# Designing a minibinder against a Yersinia CdiI protein

The target is a CdiI immunity protein domain-containing protein from Yersinia intermedia, possibly a single domain of it. The site spans strands, helices and loops, and mixes tyrosines and aliphatic side chains with several aspartates.

Target sequence: MNKELKLFDDVLYISNAEYIYNVLHSIQKDDRLSDVIDLLDEDLLQIKYLNGSIVDVGWYPSFDESGYFKVMSIRHDDWENPIYSSTLGFSLNQLLEEIKMAISKI

Starting binder, 87 residues: SREEEIIKEVLEDAAEIYEKIKDDEEAKRVLEEFVAKFLEAVKKGELFKNEEKLQYFLKLLNVAKKLEDNPEKAKIILEQIIELLEQ

The two are predicted to dock like this:
């Protein structure tokens, strides 16, 4: 079963997703950090797959302009040993590419 | 009961969002659809049986509240809530 993941100007089709949680859809590509900082907490995007795998995106520390995005791919609920992990500053173009990479590792 | 308390809180939040977005006809329609889908999900009993789905729902509603002064962004989140309730 395919679900749509809408990110900025892109639509990705996610096979075998059970749930998609996507606050990032409310962020536009030309938004500045100061425009959206009140949305940036640890729970920005989560794709939960039927097999239990997860792609997760959060911002750390919450609501802090000195923070960073963290993108992870998780199997077997093993958050301590992600199969993919990346951190980056506020760059929505780079974030999109990291999310695509994390999805590809599932 | 917990379920009754949650229903009351969701409807109060929906009313607050409505008052902020009602002049945007598209956002108003989406909010009205959200309320209808929420009440349908409550009647079916499936929303409260899946705790993970319930927590995602409540988090998204809180985001919509944070965005209530921006009808276009609030509408986007409300559409996502509707999609979640249809799963």
């Amino acid at each position: 079963m395919n679900k749509e993941l809408k990110l900025f100007d892109d639509v990705l089709y996610i096979s075998n997703a059970e749930y998609i949680y996507n606050v990032l859809h409310s962020i536009q590509k030309d938004d500045r950090l100061s425009d959206v900082i009140d949305l940036l907490d640890e729970d920005l995007l989560q794709i939960k797959y039927l097999n239990g795998s997860i792609v997760d995106v959060g911002w750390y520390p919450s609501f802090d302009e000195s923070g960073y995005f963290k993108v992870m791919s998780i199997r077997h609920d093993d958050w301590e040993n992600p199969i993919y992990s990346s951190t980056l500053g506020f760059s929505l173009n780079q974030l999109l590419e990291e999310i695509k990479m994390a999805i590809s590792k599932i | 009961s917990r379920e009754e308390e949650i229903i009351k809180e969701v409807l109060e939040d929906a009313a607050e969002i409505y008052e902020k977005i009602k002049d945007d006809e598209e956002a108003k329609r989406v909010l009205e659809e959200f309320v209808a889908k929420f009440l349908e999900a409550v009647k079916k009993g499936e929303l409260f049986k899946n705790e993970e789905k319930l927590q995602y729902f409540l988090k998204l509603l809180n985001v919509a509240k944070k965005l209530e002064d921006n009808p276009e962004k609030a509408k986007i989140i409300l559409e996502q809530i509707i999609e979640l309730l249809e799963q």

The binder meets this site mainly through its third and fourth helices. Nothing here has been made or assayed, and all structures and binding effects are predictions. Each variant is compared with the parent sequence, the best design up to that point. Substitutions always refer to the binder.

## p.Asn50Thr

Binder Asn50, in a loop, hydrogen-bonds to target Tyr19. What happens with threonine there? Predicted binding is essentially unchanged, and the parent sequence stays. Thr50 finds no stable contact, so the original bond probably contributes little.

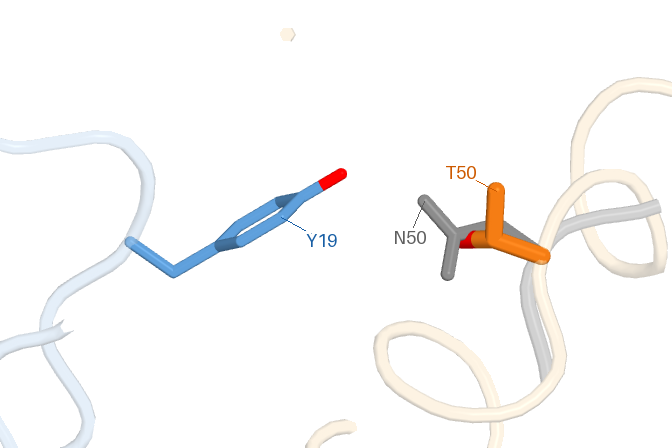
The p.Asn50Thr site near Tyr19, with the old side chain gray, the new one orange and target residues blue. These views use one predicted model apiece and draw its polar contacts as dashes; a bond that most other predictions lack is treated as absent in the text.

## p.Tyr56Trp

On helix 3, Tyr56 lies against target Tyr19 and Tyr21 and hydrogen-bonds to Gln46. How does tryptophan compare? Predicted binding is improved, and this variant becomes the parent sequence. Trp56 rests on target Tyr21 and Gln46, while binder Lys66 gains contact with target Leu39. The broader ring may cover the strands well enough to outweigh the lost hydrogen bond.

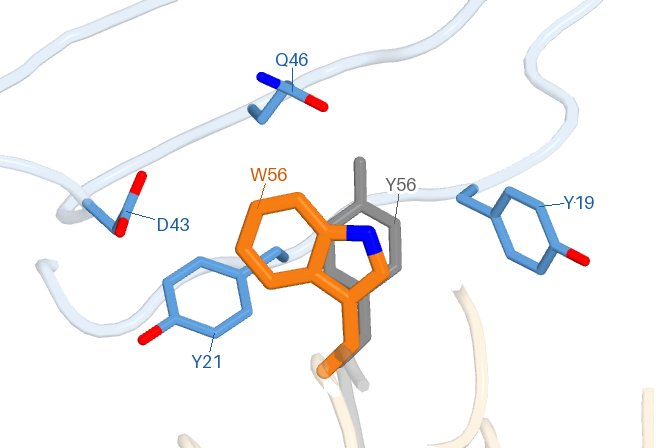
The p.Tyr56Trp site with target Tyr19, Tyr21, Asp43 and Gln46.

## p.Arg2Met, p.Trp56Glu, p.Lys73Glu and p.Gln80Glu

Arg2 has no steady contact, and Trp56 covers target Tyr21 and Gln46. On helix 4, Lys73 engages target Ser26, Gln28 and Asp31, and Gln80 bonds to the target's Asn22 backbone. What do a methionine and three glutamates do? Predicted binding is sharply reduced, with no reliable placement of the binder. Added negative charge plausibly clashes with this acidic surface, though no single substitution can be blamed.

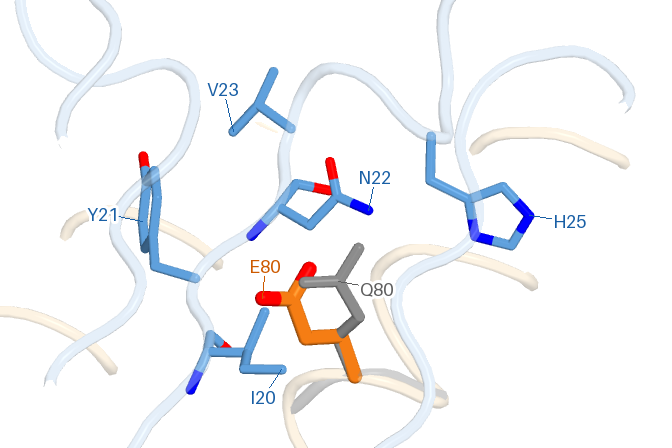
The p.Gln80Glu site, overlaid on the earlier pose, with target Ile20, Tyr21, Asn22, Val23 and His25.

## p.Lys59His

Lys59, on helix 3, touches target Tyr21 and forms a salt bridge with Asp43. What follows from histidine? The substitution is computed to be unfavorable. His59 hydrogen-bonds to target Asp41 and still touches Asp43, but the salt bridge and Tyr21 contact disappear. A shorter, mostly neutral side chain seems a poor trade in this background.

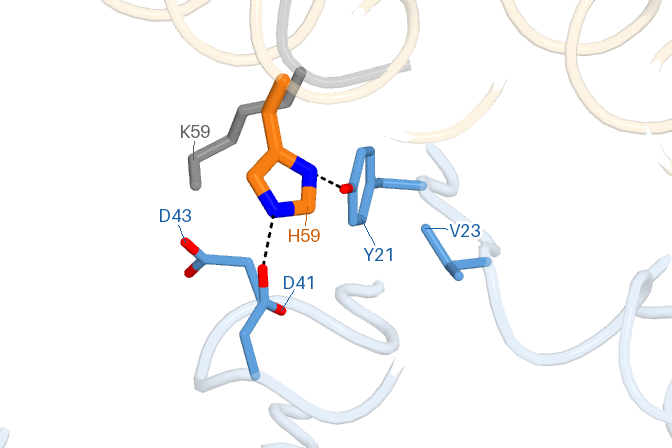
The p.Lys59His site with target Tyr21, Val23, Asp41 and Asp43.

## p.Lys66Arg

Lys66, also on helix 3, bonds to the backbone of target Asp38 and leans on Leu39. How does arginine fare? Predicted binding is greatly reduced. Arg66 reaches target Asp41 and Phe63 instead, while binder Gln80 loses its hold on target Asn22. The new salt bridge may come at the expense of helix 4's fit.

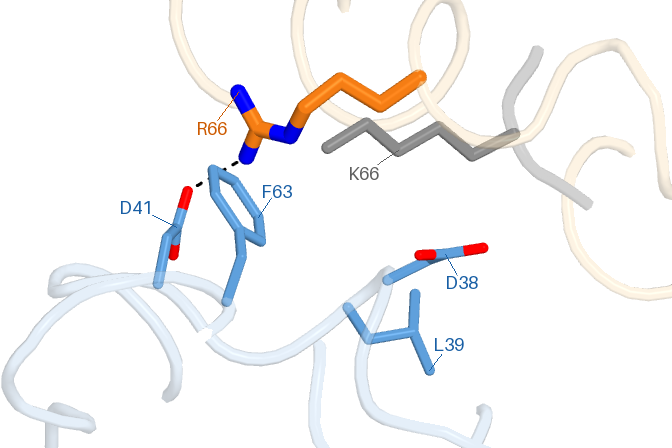
The p.Lys66Arg site with target Asp38, Leu39, Asp41 and Phe63.

## p.Leu39Tyr, p.Lys59His, p.Lys66Arg and p.Gln80Tyr

Binder Leu39, on helix 2, has no steady target contact. Lys59 pairs with target Asp43, Lys66 meets target Asp38 and Leu39, and Gln80 holds target Asn22. What if all four change together? The combination is computed to be favorable and becomes the parent sequence.

Tyr80 hydrogen-bonds to the backbone of target Ile20 and Asn22 and lies against Asn22 and His25. Arg66 combines the target Asp38 backbone bond with the Asp41 salt bridge and Phe63 contact. His59 bonds to the target's Asp43 backbone, and Tyr39 stays out of contact. Two of these substitutions were unfavorable alone, so context matters. Perhaps Tyr80 steadies helix 4 enough to accommodate them, but this variant cannot assign credit.

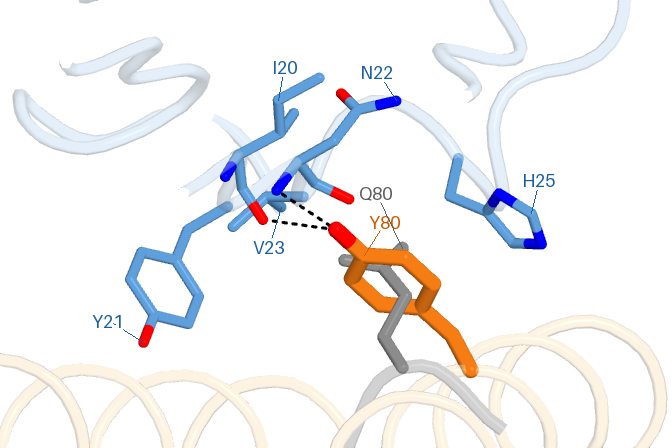
The p.Gln80Tyr site with target Ile20, Tyr21, Asn22, Val23 and His25.

## p.Tyr80Phe

Tyr80 bonds to the target backbone at Ile20 and Asn22. What does removing its hydroxyl do? Predicted binding is strongly reduced. Phe80 makes neither bond and shifts onto target Tyr21, and binder Leu60 loses target Val23. The hydroxyl probably fixes the ring in place.

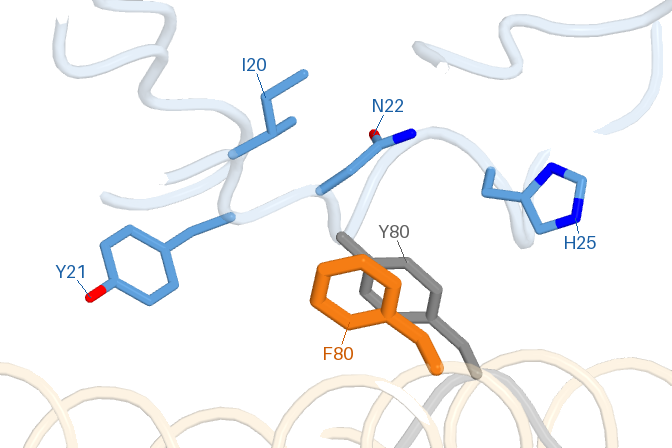
The p.Tyr80Phe site with target Ile20, Tyr21, Asn22 and His25.

## p.Trp56Glu, p.Arg66Lys and p.Leu67Ile

Trp56 now covers target Tyr21, Asp43 and Gln46. Arg66 holds target Asp38, Asp41 and Phe63, and Leu67, in a loop, touches target Leu39. Where does changing all three lead? The set is computed to be highly unfavorable, and the binder's position becomes uncertain. Replacing a large ring with a carboxylate beside target Asp43 is one possible cause.

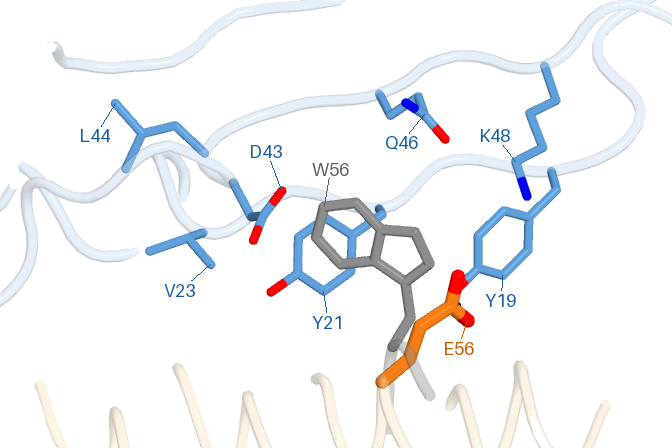
The p.Trp56Glu site with target residues including Tyr21, Asp43 and Gln46.

## p.Arg66Asn

Arg66 spans target Asp38, Asp41 and Phe63. What about a short, neutral amide instead? Predicted binding is drastically reduced, and no dependable complex emerges. As this is the only change, the parent sequence seems to rely on the reach or charge of position 66.

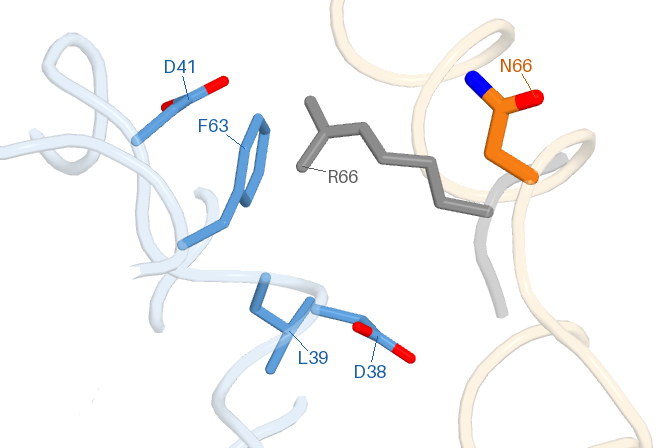
The p.Arg66Asn site, overlaid on the earlier pose, with target Asp38, Leu39, Asp41 and Phe63.

## p.Trp56Tyr, p.Arg66Lys and p.Ile76Lys

Trp56 sits on target Tyr21, Asp43 and Gln46, Arg66 pairs with target Asp41, and Ile76, on helix 4, touches target His25 and Ser26. How do two reversions and a new lysine behave? They are computed to be very unfavorable, leaving the binding mode unresolved. Tyr56 and Lys66 both featured in earlier complexes, so either Lys76 fits badly or the changed background no longer suits them.

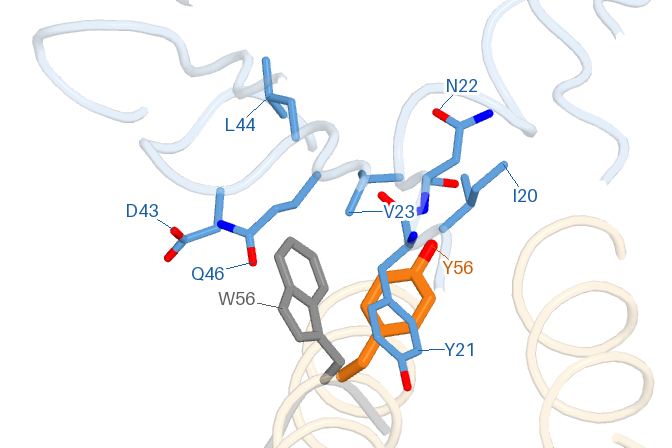
The p.Trp56Tyr site, overlaid on the earlier pose, with target residues including Tyr21, Asp43 and Gln46.

## p.Tyr80Leu

Tyr80 combines backbone bonds to target Ile20 and Asn22 with contact to His25. What does leucine make of this spot? Predicted binding is reduced. Leu80 keeps only target His25, and binder Leu60 again loses target Val23. Nonpolar bulk apparently cannot replace the hydrogen bonds, though the contacts do not explain why leucine costs less than phenylalanine.

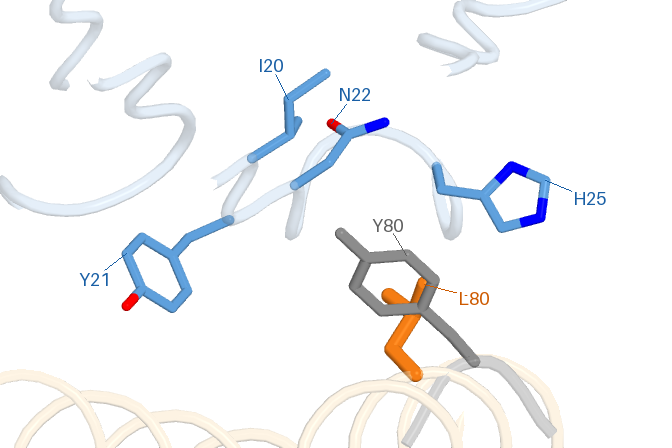
The p.Tyr80Leu site with target Ile20, Tyr21, Asn22 and His25.

## p.Lys73Arg

Lys73 bonds to the backbone of target Ser26 and forms a salt bridge with Asp31. What difference does arginine make? Predicted binding is improved, giving a new parent sequence. Arg73 keeps both interactions and also settles against target Ser26 and Leu39, although binder Ile76 loses target His25. The flat guanidinium group likely adds contact surface while preserving the charge.

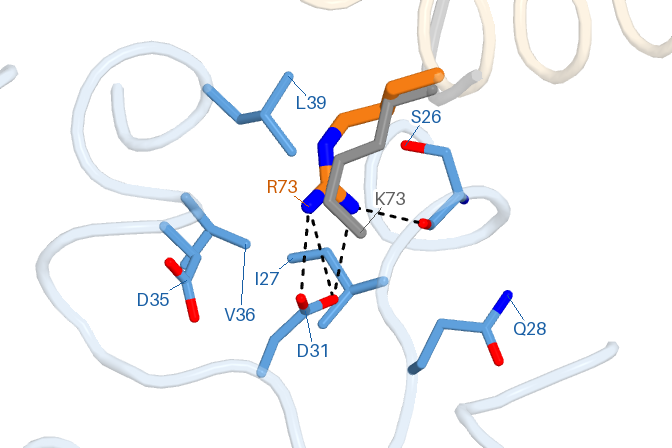
The p.Lys73Arg site with target residues including Ser26, Asp31 and Leu39.

## p.Leu60Asp, p.Leu67Met and p.Ile77Leu

Leu60, Leu67 and Ile77 touch target Val23, Leu39 and Ser26, respectively. What comes of replacing them together? Predicted binding is markedly reduced. Asp60 moves to target Tyr21, Met67 to Asp38, and Leu77 meets Val23 and Ser26. Binder Val63 also leaves target Val23 for Leu39. A charge in this nonpolar patch is a likely culprit, but it is not tested alone.

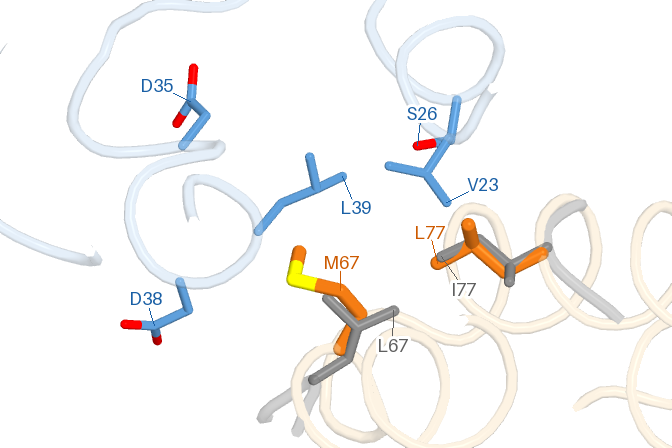
The p.Leu67Met and p.Ile77Leu sites with target Val23, Ser26, Asp35, Asp38 and Leu39.

## p.Glu52Asp, p.Trp56Gln, p.Leu67Ile and p.Arg73Lys

Glu52, on helix 3, hydrogen-bonds to target Tyr19 and pairs with Lys48. Trp56 covers target Tyr21, while Leu67 and Arg73 both touch target Leu39. How does this group of changes turn out? It is computed to be strongly unfavorable. Asp52 has no stable partner, and Gln56 turns to target Tyr19. Ile67 keeps target Leu39, whereas Lys73 retains only its polar bonds. Lost reach and surface probably add up.

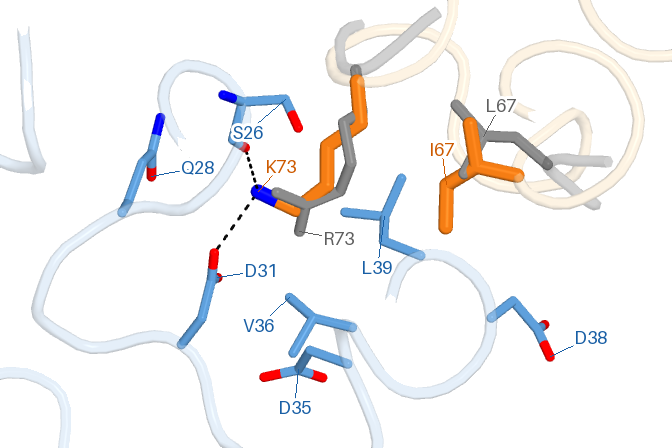
The p.Arg73Lys and p.Leu67Ile sites with target residues including Ser26, Asp31 and Leu39.

## p.Arg73Lys, p.Ile76Glu and p.Tyr80Glu

Along helix 4, Arg73 pairs with target Asp31, Ile76 touches target Ser26, and Tyr80 holds target Asn22 and His25. What results from a lysine and two glutamates? Predicted binding is severely reduced, and the binder docks differently. Lys73 pairs with target Asp38, and neither glutamate finds a lasting partner. This face of the helix seems poorly suited to acidic residues.

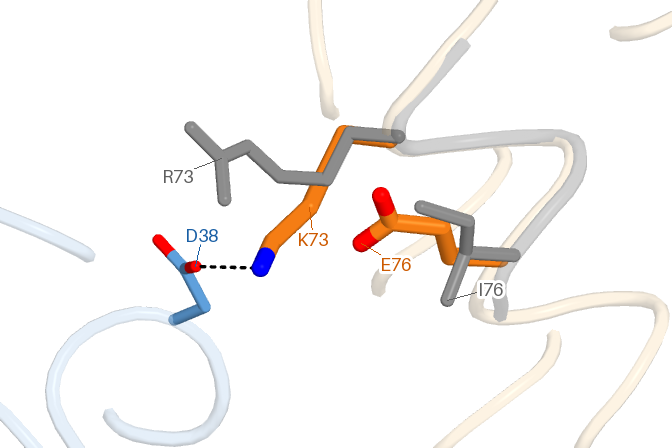
The p.Arg73Lys and p.Ile76Glu sites near target Asp38, with the old binder overlaid on the new pose.

## p.Glu52Leu

Glu52 engages target Tyr19 and Lys48. How does a hydrophobic residue do here? The substitution is computed to be unfavorable. Leu52 lies against target Tyr19 and Tyr21 but forms neither the hydrogen bond nor the salt bridge, and binder Arg73 loses target Leu39. The polar interactions appear worth more than the extra packing.

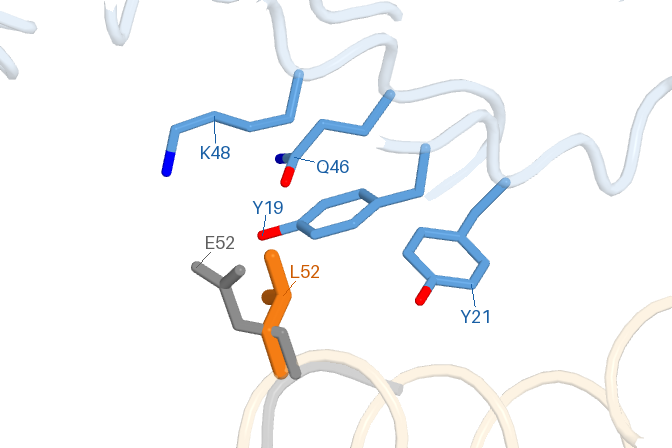
The p.Glu52Leu site with target Tyr19, Tyr21, Gln46 and Lys48.

## p.Glu52Val, p.Leu67Phe and p.Tyr80Ile

Glu52 pairs with target Lys48, Leu67 touches target Leu39, and Tyr80 bonds to the target's Asn22 backbone. What if all three are nonpolar? Predicted binding is greatly reduced. Val52 keeps only target Tyr19, Ile80 only His25, and Phe67 spreads over Asp38 and Leu39. Losing polar anchors on both helices would fit the earlier single substitutions.

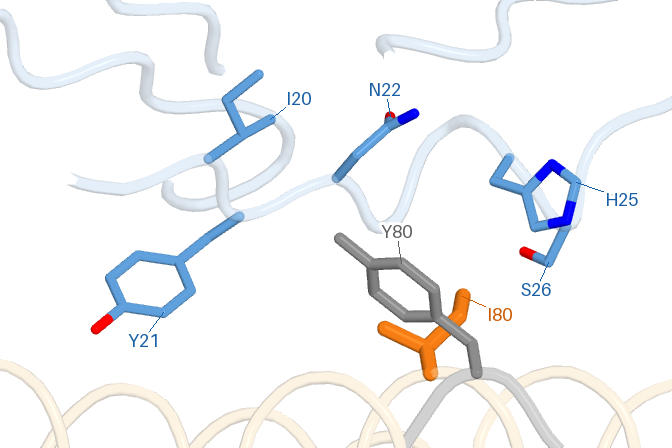
The p.Tyr80Ile site with target Ile20, Tyr21, Asn22, His25 and Ser26.

## p.Glu16Lys, p.Leu67Ile and p.Ile77Leu

Glu16, on helix 1, has no steady contact, while Leu67 touches target Leu39 and Ile77 target Ser26. What effect do these three have? Predicted binding is improved, and the variant is kept. Lys16 stays out of contact, Ile67 only grazes target Leu39, and Leu77 just brushes Val23 and Ser26. Binder Val63 gains target Leu39. These contacts do not clearly explain the gain, which might reflect subtle repacking or a less negative binder.

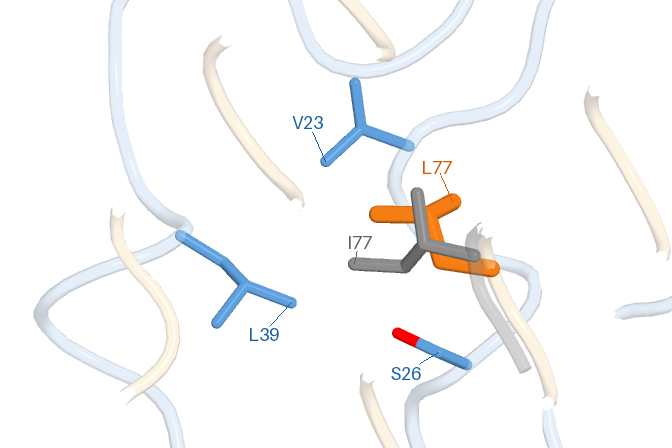
The p.Ile77Leu site with target Val23, Ser26 and Leu39.

## The resulting design

That last variant is the best overall, with a confidently modelled interface and predicted binding greatly improved over the start. It carries p.Glu16Lys, p.Leu39Tyr, p.Tyr56Trp, p.Lys59His, p.Lys66Arg, p.Leu67Ile, p.Lys73Arg, p.Ile77Leu and p.Gln80Tyr.

Final sequence: SREEEIIKEVLEDAAKIYEKIKDDEEAKRVLEEFVAKFYEAVKKGELFKNEEKLQWFLHLLNVAKRIEDNPERAKILLEYIIELLEQ

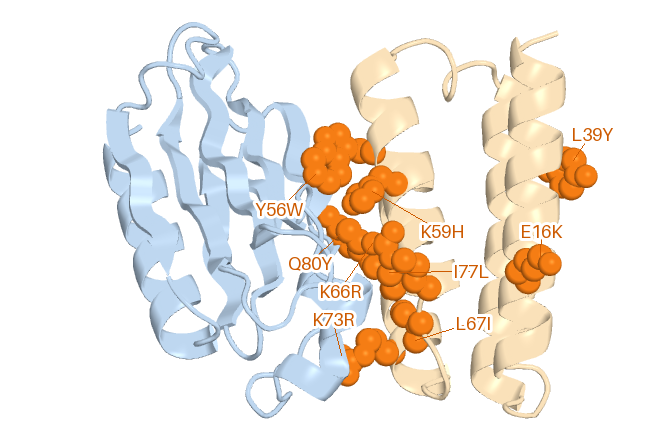
The final complex, with the target pale blue, the binder pale orange and side chains that differ from the start as orange spheres.

## What this target wants

On helix 3, the predictions favor glutamate at 52 for target Tyr19 and Lys48, and tryptophan at 56 over target Tyr21 and Gln46. Nonpolar Leu60 and Val63 cover target Val23, with Val63 also reaching Leu39. His59 and Arg66 engage the target's acidic stretch from Asp38 to Asp43, but are favored only as part of the combination that brought in Tyr80. On helix 4, the predictions favor arginine at 73 for target Ser26, Asp31 and Leu39, and tyrosine at 80, whose hydroxyl can reach the target backbone.

They disfavor a short, neutral residue at 66 and purely nonpolar residues at 52 or 80. Acidic residues at 56, 60, 73, 76 and 80 also look best avoided, although that evidence comes only from variants with several substitutions.